# Editing a minibinder against an AraC effector-binding domain

Target, an AraC effector-binding domain-containing protein from Pseudomonadota: MHIEEVQGLCIQGVSVRTCNADEAHPGSARIGALWGDFAAQVVPHLADGAVTYGVYHHYESDLNGSYDLLVGGDVLTRHATIDAQPWSVIDIQEGPYAVFRAQGAMPNAVIEAWGRVWAHFAEPNCPDQRAYTTDFERYGPDGVVDICIALTAT

Starting design, an 89-residue minibinder: MLSEVEEYFKKLAEVALILKKKGMKQLYKIILYTLAYYLYKGELSEEEKEEVKKMDKEELRKILRKLFSEDEMSDEDIDEFIEIFMEMR

Predicted structure:
Amino acid sequence: MHIEEVQGLCIQGVSVRTCNADEAHPGSARIGALWGDFAAQVVPHLADGAVTYGVYHHYESDLNGSYDLLVGGDVLTRHATIDAQPWSVIDIQEGPYAVFRAQGAMPNAVIEAWGRVWAHFAEPNCPDQRAYTTDFERYGPDGVVDICIALTAT
Amino acid sequence: MLSEVEEYFKKLAEVALILKKKGMKQLYKIILYTLAYYLYKGELSEEEKEEVKKMDKEELRKILRKLFSEDEMSDEDIDEFIEIFMEMR
Repeated sequence: MHIEEVQGLCIQGVSVRTCNADEAHPGSARIGALWGDFAAQVVPHLADGAVTYGVYHHYESDLNGSYDLLVGGDVLTRHATIDAQPWSVIDIQEGPYAVFRAQGAMPNAVIEAWGRVWAHFAEPNCPDQRAYTTDFERYGPDGVVDICIALTAT
Repeated sequence: MLSEVEEYFKKLAEVALILKKKGMKQLYKIILYTLAYYLYKGELSEEEKEEVKKMDKEELRKILRKLFSEDEMSDEDIDEFIEIFMEMR
């Protein structure tokens, strides 16, 4: 884990409101369909070199409540049809983030990295506090995936 | 009319072709694995999950050739998809 100062960044894509309890069951899970919609509707319009993000935001409370998940990209082609599509937009909030690198085979690497996030913030003397503004998965070049957790300013 | 398992592979193959066209092989392999996981977990019954787990290369090739013309998905595209899918299991 390291601390990164994240610049504000506009992400455009497809979004769903869900909660972790719903995602545990096939009848109520929504994230699979969201990734399918992203791939079919958004990926063709990503600019060369665009980075894919999964952005968790509009938290009802904490990790136990409902939230919005947006899957999208940072840069779209100049002729993207965003106005003709009901795509969503979110601004990743500028500020300090705790960065947890996913290690190993996908998708378990990301699942296990989230486990490390939860363990870190559960430590009794954790020096870091979650802001619950925007948290994100950053799907970078060369297969690097980072989970970035917004921190309160000191 | 396609079965749920055939729809699962259709969705994955269509995405794989889109991602290959964008030219970011490693990134888009990760995206494909993520999609495959969530569709498997979230949209397949336990019986359908078992069918996917037991899928061999020749059965998958047969499904892909049923779903796509040669112009849509070449033999090279099919071989590439099968290798990625088998690595993920």

The binder's second helix lay across the target's helical Ile31, Gly32 and Trp35, also reaching Met106, Pro107, Ile111 and the strand residue Tyr139. Its first helix rested on the target's Ala39, Ala40, Val43 and Pro44. All structures and outcomes here are computational predictions, presumably fair estimates, and none was measured.

All edits were to the binder, and each step was compared with the working design, the best so far.

## Step 1: Lys41Gly and Lys49Ser

Lys41Gly with Lys49Ser ranked worse. Both positions, in helices 2 and 3, had little or no target contact, yet the pose shifted: the binder's Tyr37 left the target's Pro107 and Ile111, and its Tyr38 left the target's Trp35. Glycine may have loosened helix 2, although the edits were not separated.

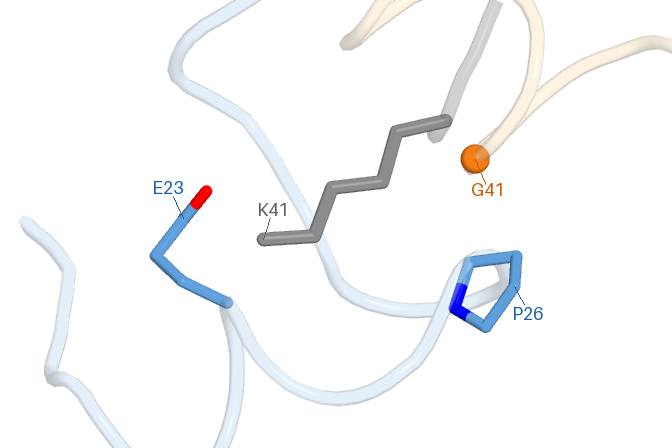
Lys41Gly near target Glu23 and Pro26, with the old side chain gray, the new residue orange and target residues blue. Dashes in these pictures mark polar contacts in a single prediction; the text follows the consensus of the predictions, so the two can differ.

## Step 2: Thr34Phe and Gly42Ser

Together, Thr34Phe and Gly42Ser were computed to be unfavorable. In helix 2, Thr34 had rested against the target's Trp35, and Gly42 had grazed its Pro26 and Ala29. The variant could not be placed reliably, so crowding by either larger residue remained a guess.

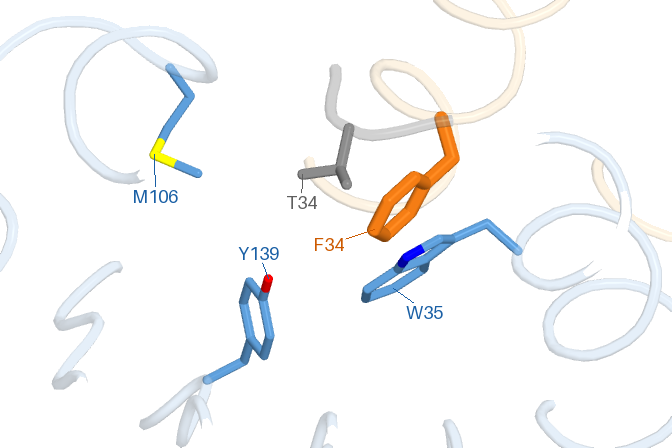
Thr34Phe overlaid on the earlier pose, with target Trp35, Met106 and Tyr139.

## Step 3: Met24Gln

Met24Gln left the ranking essentially unchanged and was not kept. This loop methionine had no persistent target contact, and the polar glutamine only brushed the target's Gly49.

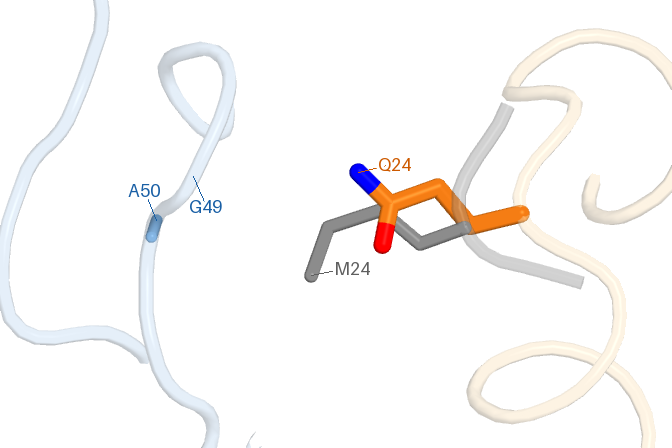
Met24Gln beside target Gly49 and Ala50.

## Step 4: Lys22Phe and Thr34Leu

With Lys22Phe and Thr34Leu, the modelled interaction stayed about as strong. In helix 1, Phe22 met the target's Pro44 but gave up lysine's contact with Val43 and hydrogen bond to the Leu46 backbone. Leu34 extended from the target's Trp35 to Met106 and Tyr139. Gains and losses may have cancelled, and neither edit was kept.

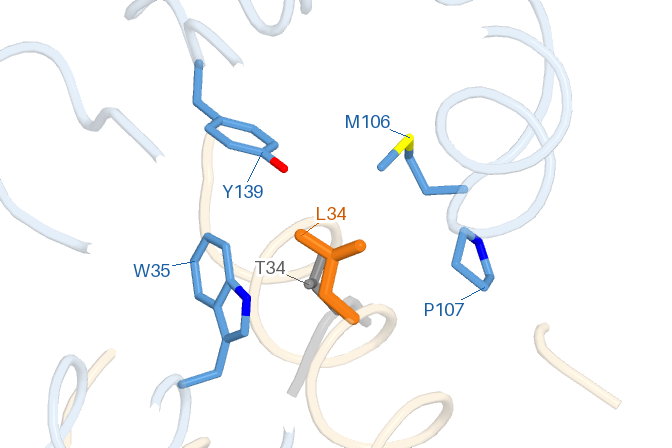
Thr34Leu among target Trp35, Met106, Pro107 and Tyr139.

## Step 5: Leu27Pro

Leu27Pro ranked about level with the working design and was set aside. Leucine had only skimmed the target's Ala50, Tyr139 and Gly140, and proline made no lasting contact. Its position at the start of helix 2 probably explains why proline was tolerated.

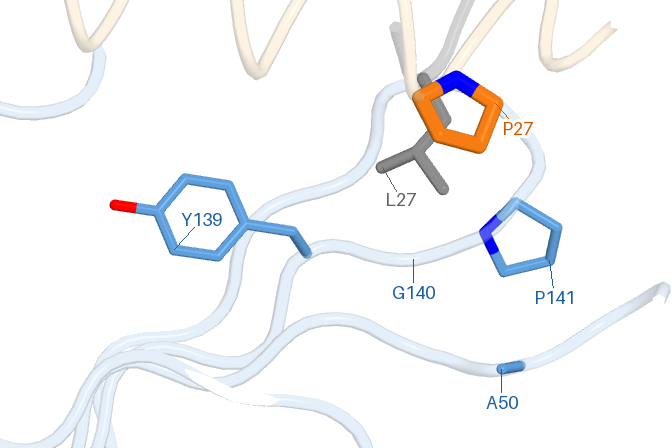
Leu27Pro near target Ala50, Tyr139, Gly140 and Pro141.

## Step 6: Tyr37Pro and Leu39Phe

The pair Tyr37Pro and Leu39Phe was expected to hurt. Tyr37 had covered the target's Pro107 and Ile111, and Leu39 its Gly32, but the variant had no dependable pose. Proline within helix 2 could have disrupted the backbone, or phenylalanine could have fitted poorly.

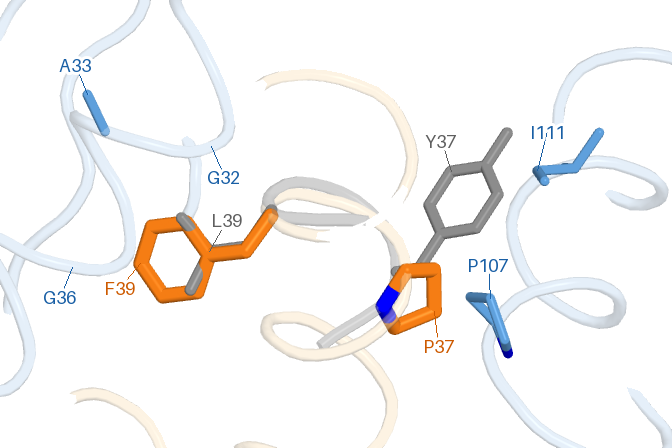
Tyr37Pro and Leu39Phe overlaid on the earlier pose, with target Gly32, Ala33, Gly36, Pro107 and Ile111.

## Step 7: Lys49Met

Lys49Met ranked far worse. The lysine, in helix 3, had no regular contact with the target, yet replacing it left the binding pose uncertain. The contacts did not explain this.

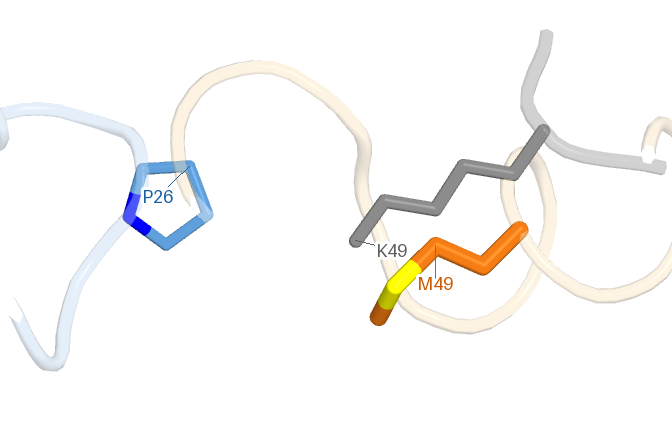
Lys49Met, shown with target Pro26.

## Step 8: Leu27Val and Ile30Ala

The modelled interaction became much stronger with Leu27Val and Ile30Ala. Val27 settled against the target's Tyr139, Gly140, Pro141 and Gly143, whereas leucine had hardly engaged the target. Ala30 kept Tyr139 while releasing Gly143 and Val145. The binder's Ile31 reached the target's Thr52, and its Thr34 now touched and hydrogen-bonded to Tyr139.

The smaller side chains perhaps let helix 2 sit closer to the strands, though neither edit could be credited alone. Both entered the working design.

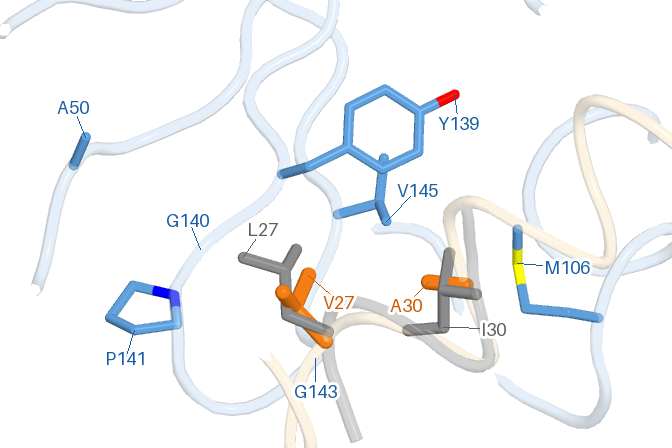
Leu27Val and Ile30Ala with target Ala50, Met106, Tyr139, Gly140, Pro141, Gly143 and Val145.

## Step 9: Ile18Glu and Val27Gln

The variant carrying Ile18Glu and Val27Gln was expected to be a much weaker binder. In helix 1, Glu18 kept the target's Val43 but lost Pro44, bringing charge to a nonpolar patch. Gln27 left the target's Tyr139 and hydrogen-bonded to the Ala50 backbone. The binder also lost Thr34's bond to Tyr139 and Ile31's contact with the target's Trp35, which the new polar contacts apparently could not offset.

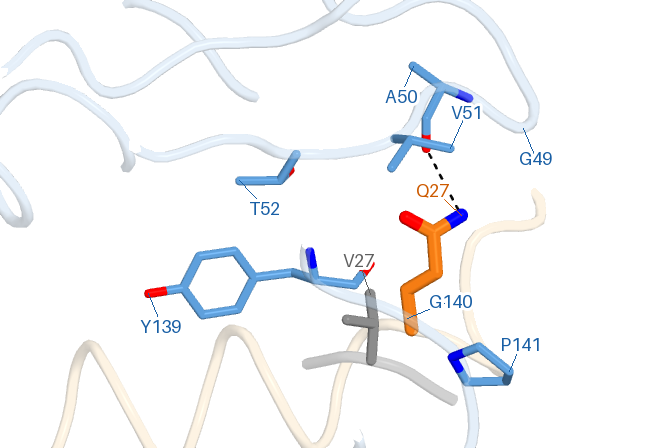
Val27Gln with target Gly49, Ala50, Val51, Thr52, Tyr139, Gly140 and Pro141.

## Step 10: Leu35Tyr

Leu35Tyr was computed to be favorable and was carried forward. In helix 2, leucine had met only the target's Trp35, while tyrosine also covered Gly32 and Gly36. Glycines leave a helix's backbone exposed, which probably suited the flat ring. The binder's Ile18 also moved from the target's Pro44 to Ala39.

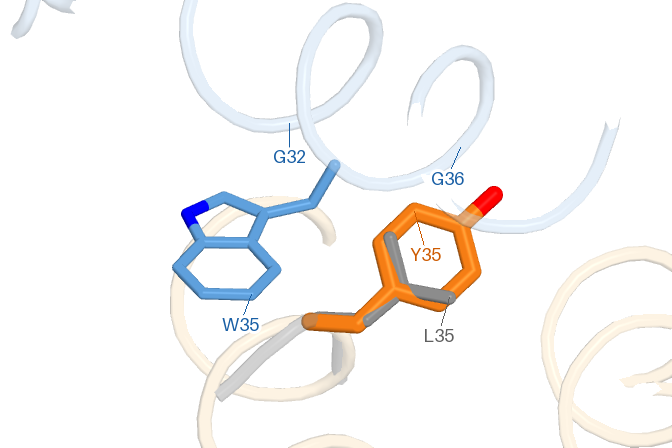
Leu35Tyr against target Gly32, Trp35 and Gly36.

## Step 11: Ala30Met and Glu43Gly

Combining Ala30Met with Glu43Gly made the modelled interaction far weaker. Met30 traded the target's Tyr139 for Met106 and Gly143, while position 43 remained marginal. In helix 1, the binder's Ile18 lost the target's Ala39 and Val43, and its Lys22 lost a hydrogen bond to the Pro44 backbone. Renewed bulk at 30 or a more flexible helix 2 might have been responsible.

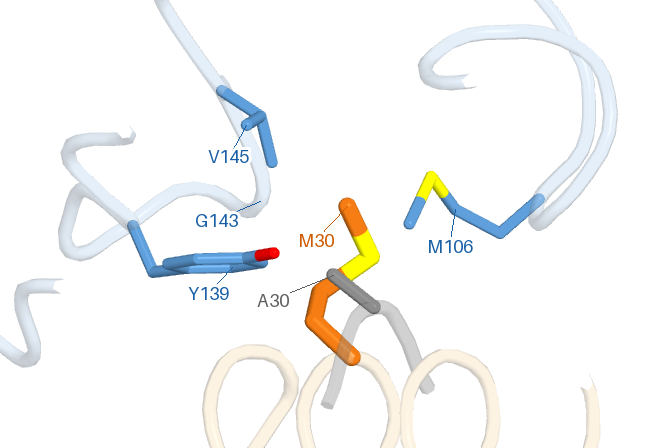
Ala30Met among target Met106, Tyr139, Gly143 and Val145.

## Step 12: Leu19Phe and Leu39Thr

Leu19Phe plus Leu39Thr ranked much worse. Phe19, in helix 1, spread from the target's Val43 to Phe38 and Ala39. The shorter Thr39 no longer reached the target's Gly32, and the binder's Thr34 stopped resting on Tyr139. Extra contact on one helix may have come at the other's expense.

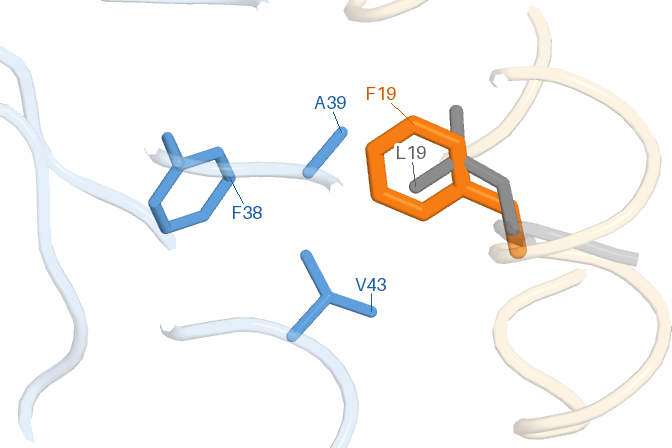
Leu19Phe beside target Phe38, Ala39 and Val43.

## Step 13: Ile18Met

Ile18Met was expected to hurt considerably. Isoleucine had sat against the target's Ala39 and Val43, whereas methionine merely grazed Ala39 and Pro44. Both are hydrophobic, so the compact, branched shape seemed to matter.

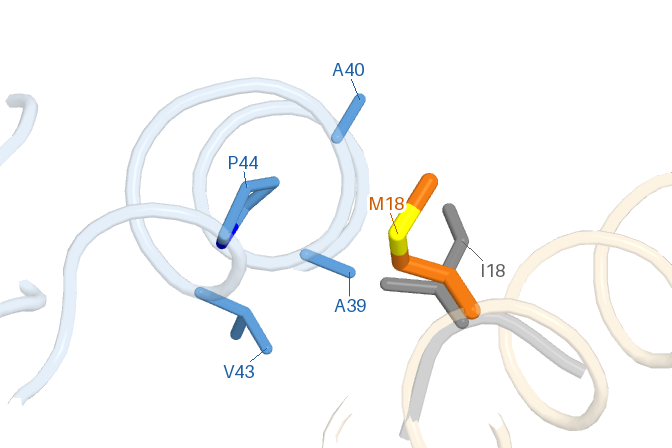
Ile18Met near target Ala39, Ala40, Val43 and Pro44.

## Step 14: Tyr37Ile

Tyr37Ile was computed to be strongly unfavorable. Both residues contacted the target's Pro107 and Ile111, so the partners alone gave no explanation. Aromatic rings often stack well on proline, and isoleucine may have covered that surface less effectively.

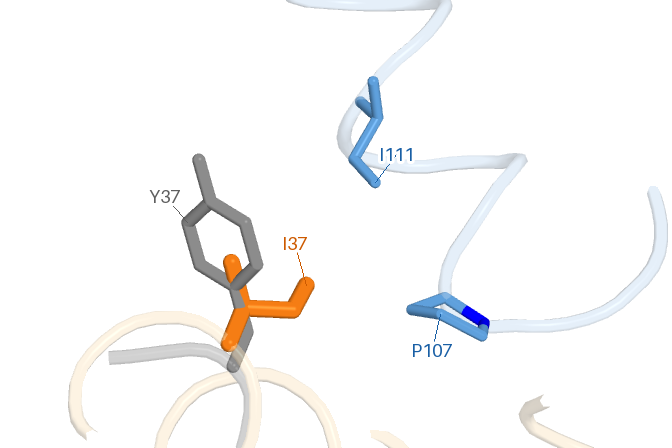
Tyr37Ile against target Pro107 and Ile111.

## Step 15: Glu43Ile

The modelled interaction weakened with Glu43Ile. The glutamate, in helix 2, had lightly touched the target's Pro26, Gly32 and Ala33. Isoleucine found no stable partner, and the binder's Leu39 lost Gly32, suggesting a disturbance at this end of the helix.

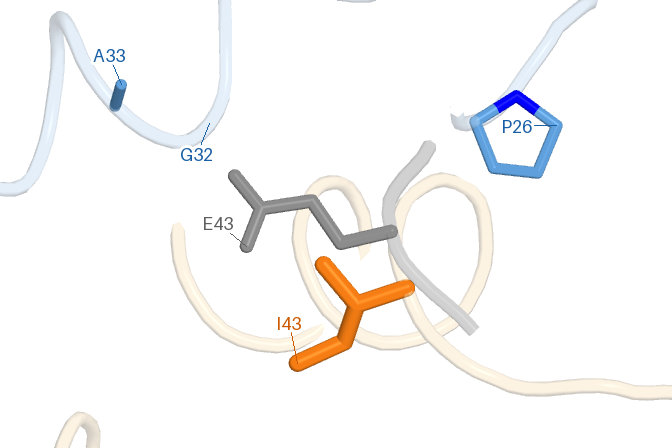
Glu43Ile near target Pro26, Gly32 and Ala33.

## Step 16: Thr34Trp

Thr34Trp gave a design expected to be a far weaker binder. Tryptophan retained the target's Trp35 and Tyr139, including a hydrogen bond to the latter, and added Met106, Pro107, Val110 and Ile111. However, the pose shifted: the binder's Ile18 left the target's Ala39 and Val43, and its Lys22 lost the bond to Pro44. The large ring probably fitted only by displacing the binder.

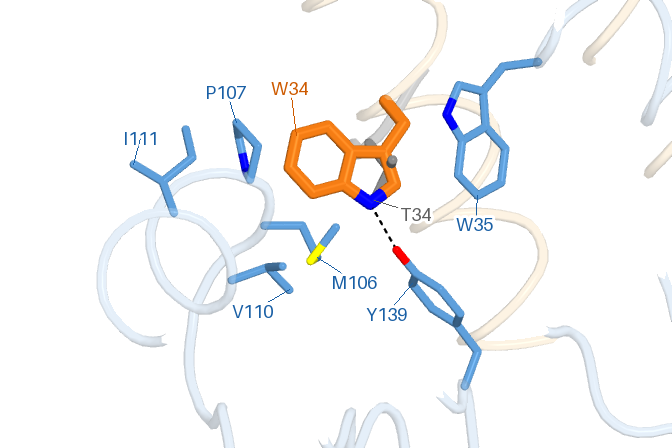
Thr34Trp among target Trp35, Met106, Pro107, Val110, Ile111 and Tyr139.

## Step 17: Gly42Arg

Gly42Arg ranked far below the working design. Glycine had made only glancing contacts, while arginine met the target's Ala29 and formed a salt bridge and backbone hydrogen bond with Glu23. Elsewhere, the binder's Lys22 lost its bond to the target's Pro44, Met24 left Val43, and Leu39 left Gly32. Accommodating the side chain seemingly cost more than the charge pair returned.

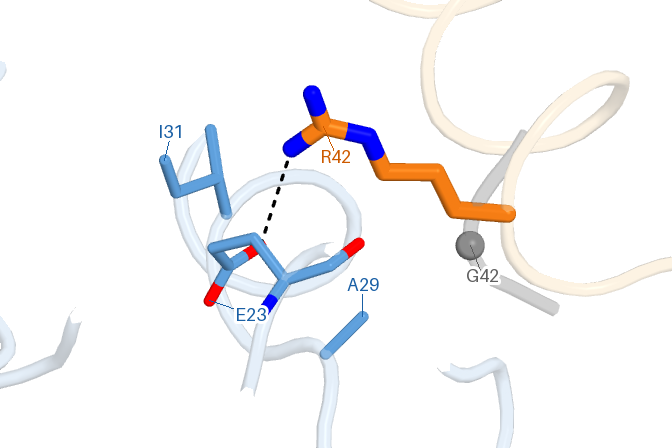
Gly42Arg with target Glu23, Ala29 and Ile31.

## Step 18: Gln26Leu and Tyr33Phe

Gln26Leu with Tyr33Phe made no clear difference to the ranking and was not adopted. Leu26, in the loop, still met the target's Asp142, and Phe33, in helix 2, still covered Met106 and Pro107, although the binder's Met24 left the target's Val43. The amide and hydroxyl appeared dispensable.

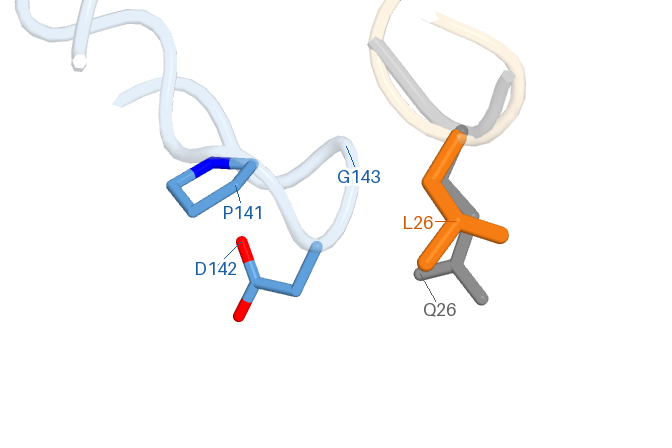
Gln26Leu near target Pro141, Asp142 and Gly143.

## The final design

The best design came from step 10 and carried Leu27Val, Ile30Ala and Leu35Tyr. It ranked far better than the start, and its interface was predicted with confidence.

Final sequence: MLSEVEEYFKKLAEVALILKKKGMKQVYKAILYTYAYYLYKGELSEEEKEEVKKMDKEELRKILRKLFSEDEMSDEDIDEFIEIFMEMR

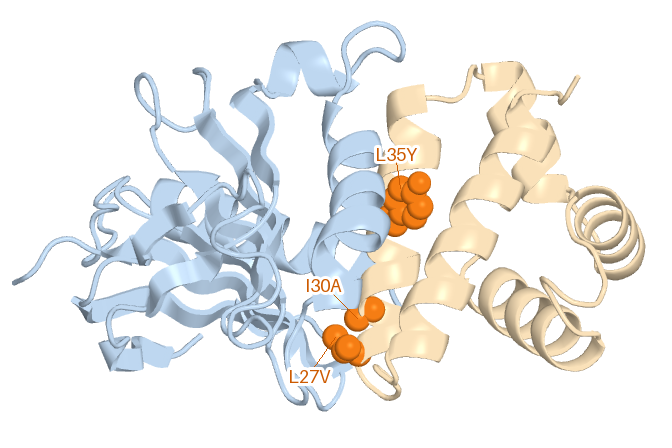
The final complex, with the target pale blue, the binder pale orange and side chains that differ from the start as orange spheres.

## What this target wants from a binder

The predictions favored a closely seated helix 2. Compact Val27 and Ala30, introduced together, suited the target's Tyr139, and the binder's Thr34 hydrogen-bonded to that residue. The binder's Ile31, Tyr35 and Tyr38 gathered around the target's Trp35, with Tyr35 also covering Gly32 and Gly36 and Leu39 resting on Gly32. Aromatic rings at binder positions 33 and 37 suited the target's Met106, Pro107 and Ile111 patch.

On helix 1, the predictions favored branched, nonpolar Ile18, which joined Val15 and Leu19 over the target's Ala39 and Val43. The binder's Lys22 added hydrogen bonds to the target's Pro44 and Leu46 backbone.

The single edits argued against tryptophan at binder position 34, arginine at 42, methionine at 18 or 49, and isoleucine at 37 or 43. More tentatively, paired edits argued against polar residues at 18 and 27, renewed bulk at 30, and new glycine or proline within helix 2. Added contacts were often computed to be a poor trade when existing ones were displaced.